The target is a cytochrome P450 from Sphingomonadaceae, possibly just one domain of it.

Target sequence: MTTLSAPIEHGAISVLGLILSSARRWREARDTGLAVQPHLFSELAFEGFDIMAPVLDSLMHLYEVVLRRPMRVGRGGGASQDEDLLLDLLTGTKQSRDSFGNTGAMGRTFETALLSTRIMLRKAFPIPAAY

Starting nanobody, numbered sequentially like the target: EVQLVESGGGLVQAGGSLRLSCAASGFIFRYNVFTWYRQAPGKEREWVAAIKRDGSTNYADSVKGRFTISRDNSKNTVYLQMNSLKPEDTAVYYCNVAEEIVPDLSFDYWGQGTQVTVSS

This is the structural model for those sequences.
């Protein structure tokens, strides 16, 4: 028997899943006239991740600027194409200029928002020890 | 909520085979790296094998040629095929998933483990 036979990390929140949940709450606030950051804060504060509310607000705003329309969100566990694209951009699986063509000033600003989000994720969610 | 459930462990004679499964849920399967670790009694947890989102695999030297890691994205499941088992393979085997944002930023989640016992 080892000290590592104890239960391990059941119930942990998916970071990428939390980003999608936050995007959906962001869209809901916009659709219903609620104040965006307080609406995000209420969900994020439960896990102590409220520092991400302004970061995700900025990211989502700029994403809709480059989309040139409101983001289309999915339901439950099924991601929409816009949600899949957002995660592909955040993870670097796709590049912003390949997805939106001309990278003009707004495209560069959106790329900065992606970078800022990654930086703040590192601060909000401690980097786990590698095995 | 992220859940990883290992199964397929058990008692097997040396030279035998087992196939471990790790059923995964609560995260976005295509943005992750799966790793099997093992821990024998009184020893530190040991890295065994990994499979990345691009399908590339790596193995610890002690298991190369005997173990094969694979993934089935349609079933959200990762497997470890263990052949030519030796008594020194006896351990609790743990499934780990890391959600990789970029190579130097990932978030790890662990399963409960499954016991593998190889009798001589």
């Amino acid at each position: 028997m080892t000290t590592l036979s104890a239960p391990i990390e059941h119930g942990a929140i998916s970071v990428l899943g939390l980003i999608l949940s936050s995007a959906r709450r962001w869209r809901e606030a916009r659709d219903t006239g609620l104040a965006v950051q307080p609406h995000l804060f209420s969900e994020l504060a439960f896990e102590g991740f409220d520092i991400m509310a302004p970061v995700l607000d900025s990211l989502m705003h700029l994403y809709e600027v480059v989309l040139r329309r409101p983001m289309r969100v999915g339901r439950g566990g099924g991601a929409s194409q816009d949600e899949d694209l957002l995660l592909d951009l955040l993870t670097g699986t796709k590049q912003s200029r390949d997805s939106f063509g001309n990278t003009g000033a707004m495209g560069r600003t959106f790329e900065t928002a992606l970078l800022s989000t990654r930086i703040m994720l590192r601060k909000a969610f401690p980097i786990p020890a590698a095995y | 909520e992220v859940q990883l459930v290992e199964s397929g462990g058990g008692l097997v004679q040396a030279g035998g085979s087992l196939r471990l499964s790790c059923a995964a849920s609560g995260f976005i399967f295509r943005y992750n790296v799966f790793t099997w670790y093992r821990q024998a009694p009184g020893k530190e947890r040991e890295w065994v094998a990994a499979i990345k989102r691009d399908g590339s695999t790596n193995y610890a030297d002690s298991v190369k040629g005997r173990f094969t890691i694979s993934r089935d994205n349609s079933k959200n499941t990762v497997y470890l095929q263990m052949n030519s088992l030796k008594p020194e393979d006896t351990a609790v085997y743990y499934c780990n998933v890391a959600e990789e944002i970029v190579p130097d930023l990932s978030f790890d989640y662990w399963g409960q483990g499954t016991q593998v016992t190889v009798s001589s």

All structures and binding outcomes described here came from computation, and none was measured.

The first variant changed the starting design, the initial reference, by I101->V and L105->D, and impaired binding was predicted. In the reference, these CDR3 residues lay against the target's L16 and R122, respectively. Aspartate might have paired with that arginine, but the variant could not be placed reliably, and neither edit could be blamed alone.

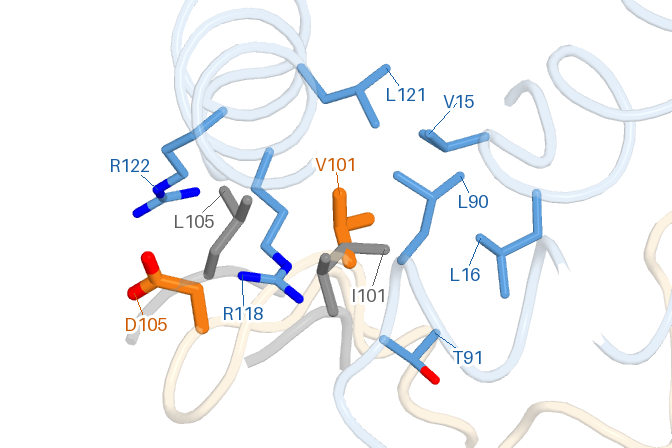
I101->V and L105->D near target L16 and R122, with old side chains gray, new ones orange and target residues blue. Each close-up shows one of several predicted models, with close polar atoms joined by dashes; the discussion ignores those that don't recur across predictions.

With D108->Q, the binder was predicted to bind less readily. This CDR3 aspartate had only grazed the target's A129, and the edit left no dependable model of the complex. So faint a contact did not explain the loss.

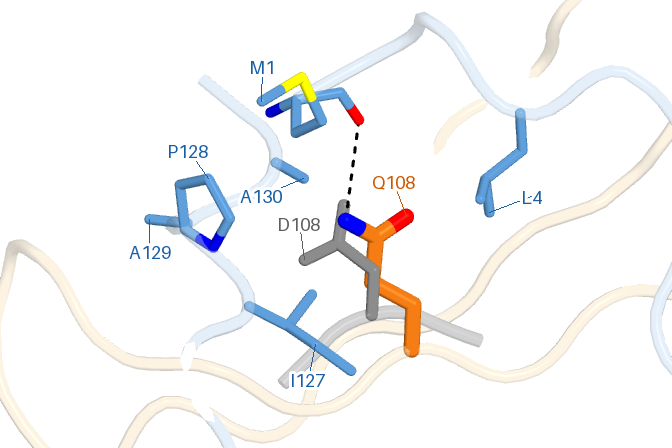
D108->Q near target P128, A129 and A130.

Computed affinity following R53->K, S106->N and D108->G turned out lower. In the binder, R53 of CDR2 had brushed target T93, S106 had lacked a steady partner, and D108 had skimmed target A129. The variant's placement was uncertain. Glycine may have loosened CDR3, but the edits could not be separated.

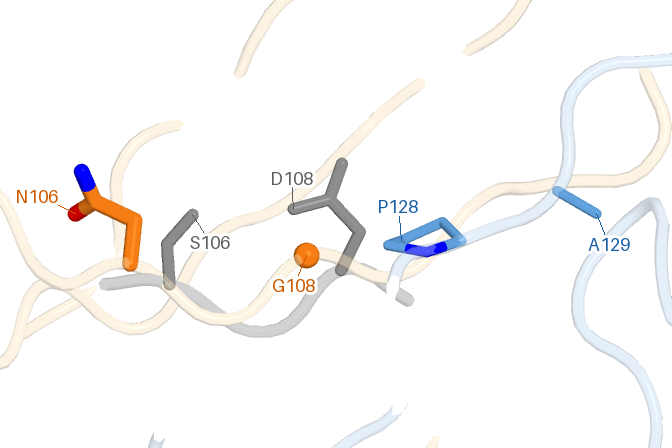
D108->G and S106->N with target P128 and A129.

For the binder carrying G26->Q, I28->V and I101->L, modelled association was disfavored relative to the reference. In CDR1, G26 had just reached target S14, while I28 had rested against target L16 and L20. The binder's I101 had also met L16. Reshaping both isoleucines may have disturbed the fit around this leucine, though no trustworthy arrangement emerged to show it.

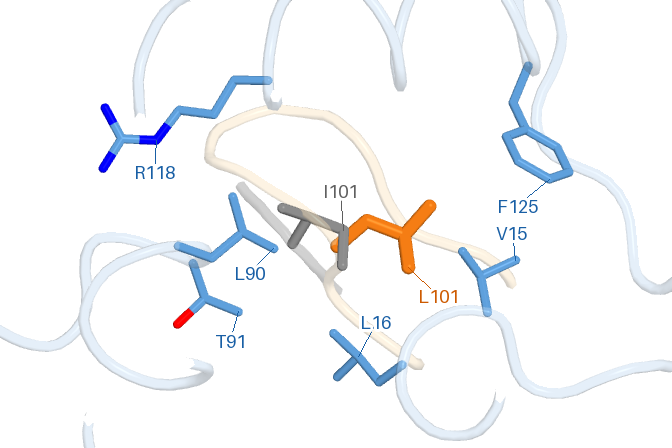
I101->L near target V15 and L16.

Together, G26->N, F27->R and Y109->Q were expected to weaken binding. Both CDR1 positions had been marginal neighbors of target S14. The binder's Y109, in CDR3, had lain along target A12 and I13 and hydrogen-bonded to the backbone of I13 and V15. Losing that tyrosine was a plausible cause, but the edits came together and the new complex remained unresolved.

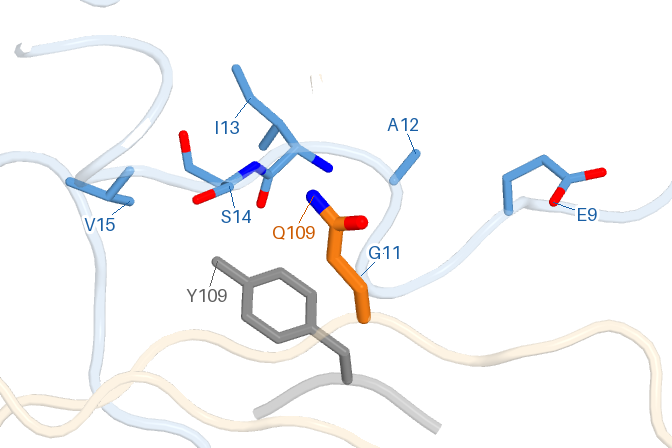
Y109->Q beside target A12, I13, S14 and V15.

The binder bearing Y31->R, E100->V and D108->T was predicted to engage the target about as tightly as the reference. Its Y31, in CDR1, had touched target L16, L87, D88 and T91 and hydrogen-bonded to D88. Arginine kept the L87 contact and formed salt bridges with target D84 and D88. Binder V100 settled against target T91, which glutamate had only grazed, and T108 brushed the target's N-terminal stretch.

The binder also shifted, its R53 gaining a salt bridge to target D88 as its R30 lost one. These exchanges may have roughly cancelled, and the starting design remained the reference.

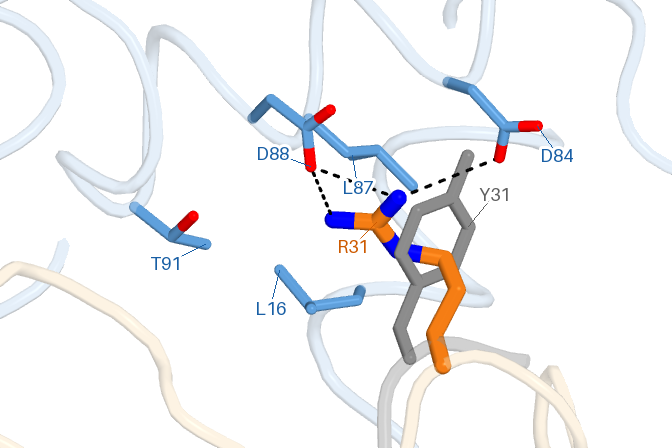
Y31->R near target D84, L87 and D88, with the old binder laid onto the new pose.

The binder was next changed by G26->H and V102->T, and enhanced binding was predicted. Histidine, like glycine, scarcely reached target S14. In CDR3, threonine touched target R118 more lightly than valine had, while the binder's framework residue V2 gained contact with target I13. A hydroxyl might suit the surroundings of an arginine, but the contacts did not clearly explain the gain. Both edits were carried into the new reference.

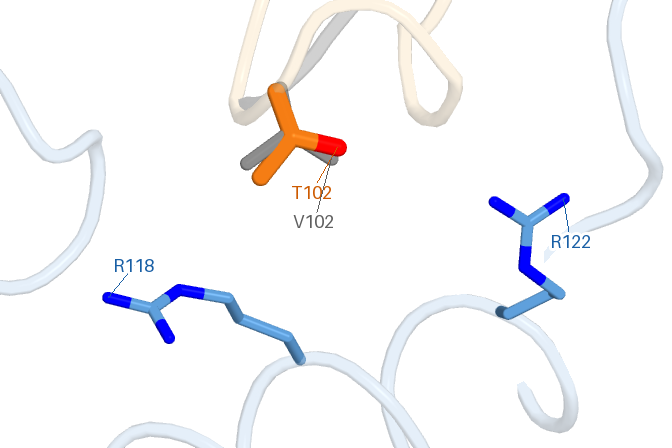
V102->T near target R118 and R122.

With Y31->F alone, the binder was predicted to bind far less readily. The tyrosine had lain against target L16, L87 and T91 while hydrogen-bonding to both the side chain and the backbone of D88. Phenylalanine removed only the hydroxyl, yet no reliable placement was found. The site therefore seemed to need a hydrogen-bond donor, which the earlier arginine had also supplied.

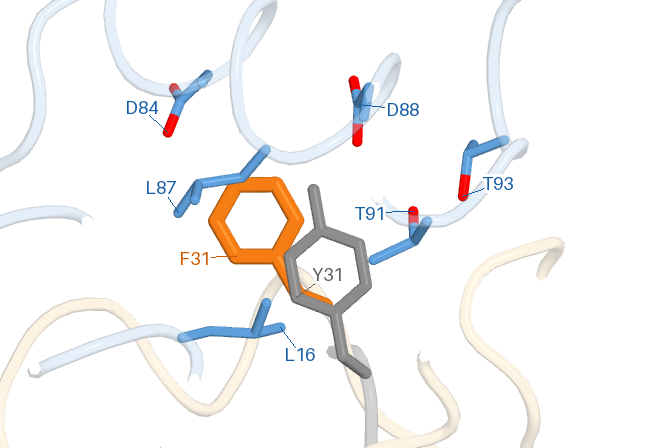
Y31->F among target L16, L87, D88 and T91.

Computed affinity following T102->V and Y109->R turned out much lower, and the binder's position became uncertain. Its T102 had only skimmed target R118, whereas Y109 had contacted target I8, A12 and I13 and bonded to the backbone of I13 and V15. Valine at 102 had been tolerated in the starting design, so suspicion fell on Y109->R, which put a flexible, charged side chain into largely nonpolar surroundings.

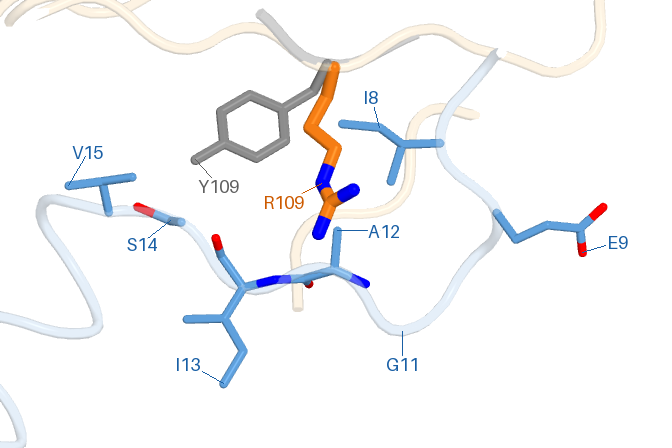
Y109->R near target I8, A12, I13 and V15, with the variant laid onto the earlier design's pose.

For the binder carrying Y31->F and F107->I, modelled association was disfavored relative to the reference. The binder shifted, and F31 held none of the tyrosine's contacts around target D88. In CDR3, F107 had spanned target V15 and F125, but isoleucine reached only F125. Binder E99 and I101 gained contact with target V15, while I28 left target L16. The detached ring at 31 again suggested that the hydroxyl had anchored it.

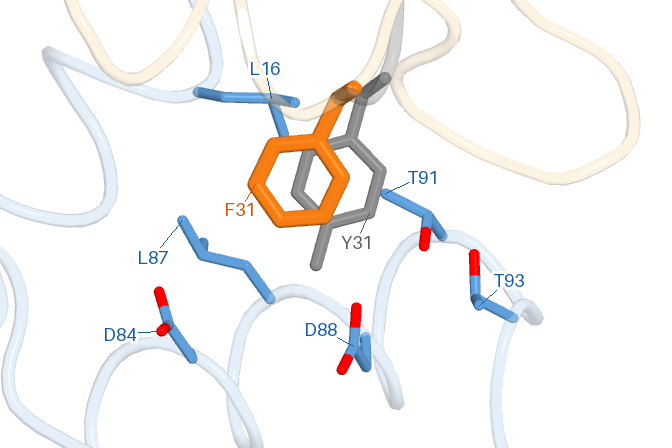
F31 from the Y31->F edit, with target L16, L87, D88 and T91.

F27->Y was expected to weaken binding. Either ring in this CDR1 position made only glancing contact with target S14, and binder E99 gained contact with target V15. The added hydroxyl found no evident partner on the target, but the contacts did not account for the decline.

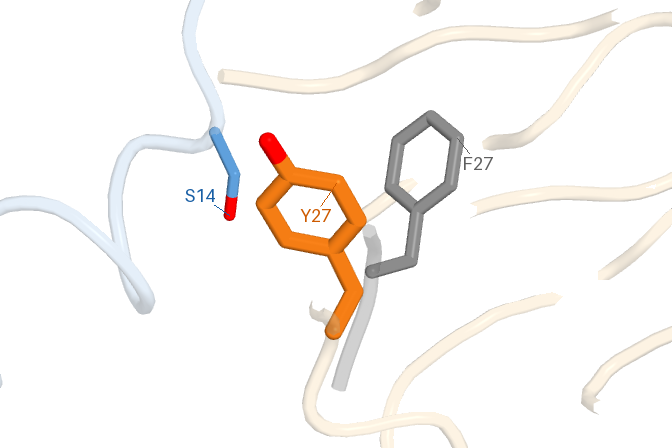
F27->Y beside target S14.

The binder bearing I101->V was predicted to engage the target much more tightly than the reference. Isoleucine had met target L16, whereas the smaller valine met both V15 and L16. Binder P103 came to rest against target T91 and R118, and R53 hydrogen-bonded to target T93, although Y109 lost its nonpolar contacts with target A12 and I13.

Removing one methylene group probably let CDR3 seat more closely. The same edit had appeared in the first variant, suggesting that L105->D or the different background had masked its benefit. This variant became the reference.

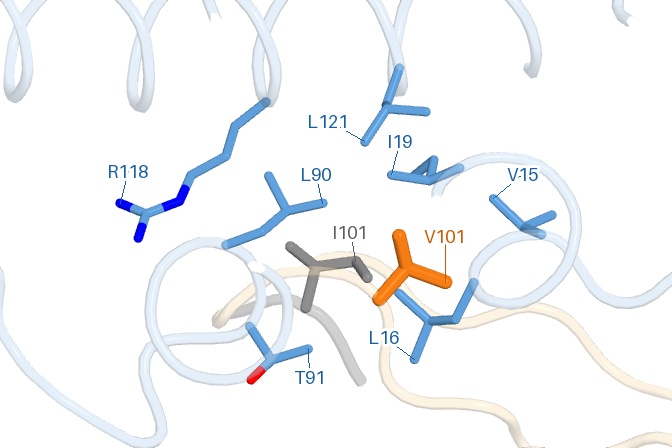
I101->V near target V15, L16, T91 and R118.

The binder was then changed by T102->H, D104->S and S106->V, and severe impairment was predicted. In the new reference, its T102 lay against target R118, D104 formed a salt bridge with target R122, and S106 hydrogen-bonded to the backbone of target L4. Histidine kept the R118 contact, but S104 offered R122 only a backbone hydrogen bond, and V106 had no lasting partner. Binder P103 also left target T91 and R118. The cost may have been shared along the loop.

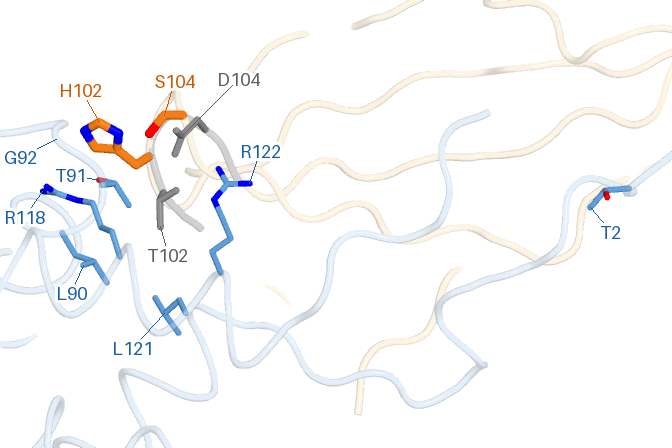
T102->H and D104->S near target R118 and R122.

With S106->Q, the binder was predicted to bind less readily. Serine had bonded to the backbone of target L4 through both its own backbone and its side chain. Glutamine paired backbone to backbone with target L4 and A6 and touched T3 and S5, but lost the side-chain bond. The broader contact apparently did not replace a short, well-placed hydroxyl.

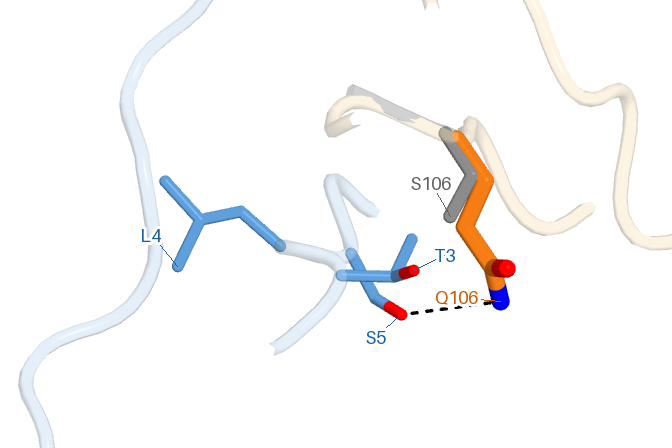
S106->Q alongside target T3, L4 and S5.

Computed affinity following S106->D turned out far lower, with no convincing placement of the binder. Aspartate is short, but it normally cannot donate a hydrogen bond as serine's hydroxyl can. Its charge may also have been poorly accommodated beside the backbone of target L4.

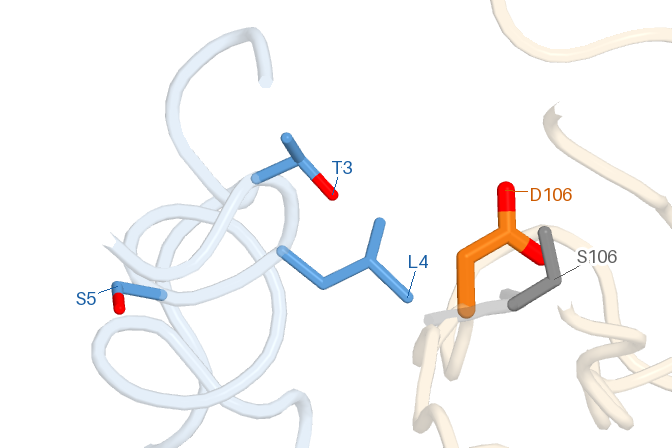
S106->D alongside target T3, L4 and S5.

For the binder carrying D104->Y, L105->M and S106->G, modelled association was strongly disfavored relative to the reference. The edits removed the carboxylate paired with target R122, replaced the leucine lying against target L121 and R122, and deleted the hydroxyl bonded to target L4. Any of these could have mattered, and the complex was too uncertain to tell which.

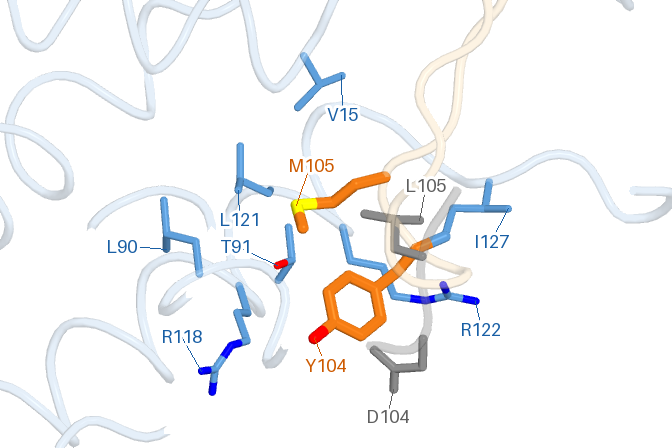
L105->M and D104->Y near target L121 and R122.

H26->G, A98->I and F107->V were together expected to improve binding. The restored glycine grazed target S14 as histidine had, and neither residue at 98, at the base of CDR3, held a steady target contact. Binder F107 had reached target A6, I8, V15 and F125, while valine kept only F125. Binder R30 gained a hydrogen bond to the backbone of target D84. Isoleucine and valine may have supported the loop differently, but the contacts left the gain largely unexplained. All these edits were kept.

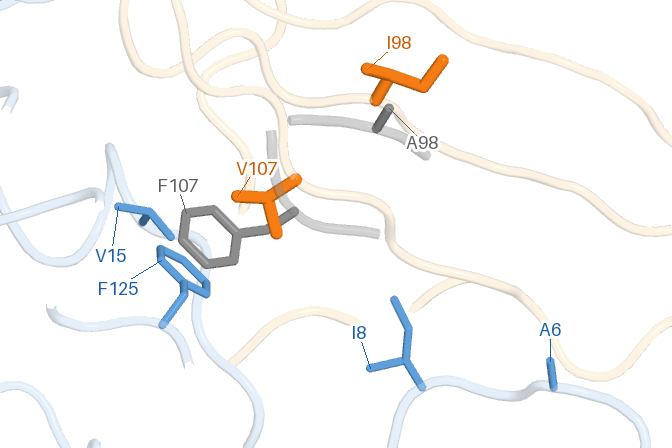
F107->V and A98->I with target A6, I8, V15 and F125.

That variant was the best overall, with a confidently modelled interface and far better predicted binding than the start. It differed from the starting nanobody by A98->I, I101->V, V102->T and F107->V.

Final sequence: EVQLVESGGGLVQAGGSLRLSCAASGFIFRYNVFTWYRQAPGKEREWVAAIKRDGSTNYADSVKGRFTISRDNSKNTVYLQMNSLKPEDTAVYYCNVIEEVTPDLSVDYWGQGTQVTVSS

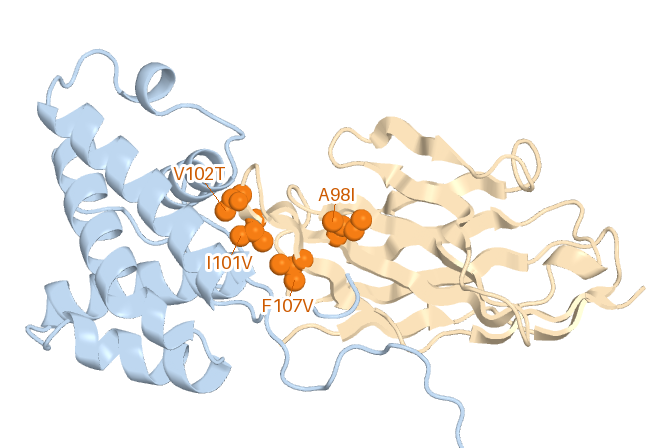
The final complex, with the target pale blue, the binder pale orange and side chains that differ from the start as orange spheres.

Taken together, the predictions favored a binder that fitted closely around the target's V15 and L16. Valine at binder position 101 gave the only gain isolated to one edit, with I28 also covering L16. Binder E99 and Y109 hydrogen-bonded to this stretch of target backbone, and V2 paired with the backbone of target A12. Both variants that replaced Y109 fared worse, though each carried other edits.

At the target's acidic D84 and D88, the models favored cationic or hydrogen-bond-donating partners, supplied by binder R30 and Y31. Along CDR3, they favored T102 and P103 against target R118, and nonpolar L105 and V107 toward target L121 and F125, although none of these was tested alone. Serine was preferred at binder position 106, and variants replacing D104 did poorly, even though neither residue was among the final model's main contacts.

The predictions argued against phenylalanine at binder position 31, aspartate or glutamine at 106, tyrosine at 27 and glutamine at 108. On this target they favored compact nonpolar side chains and well-placed hydrogen bonds over simply enlarging the area of contact.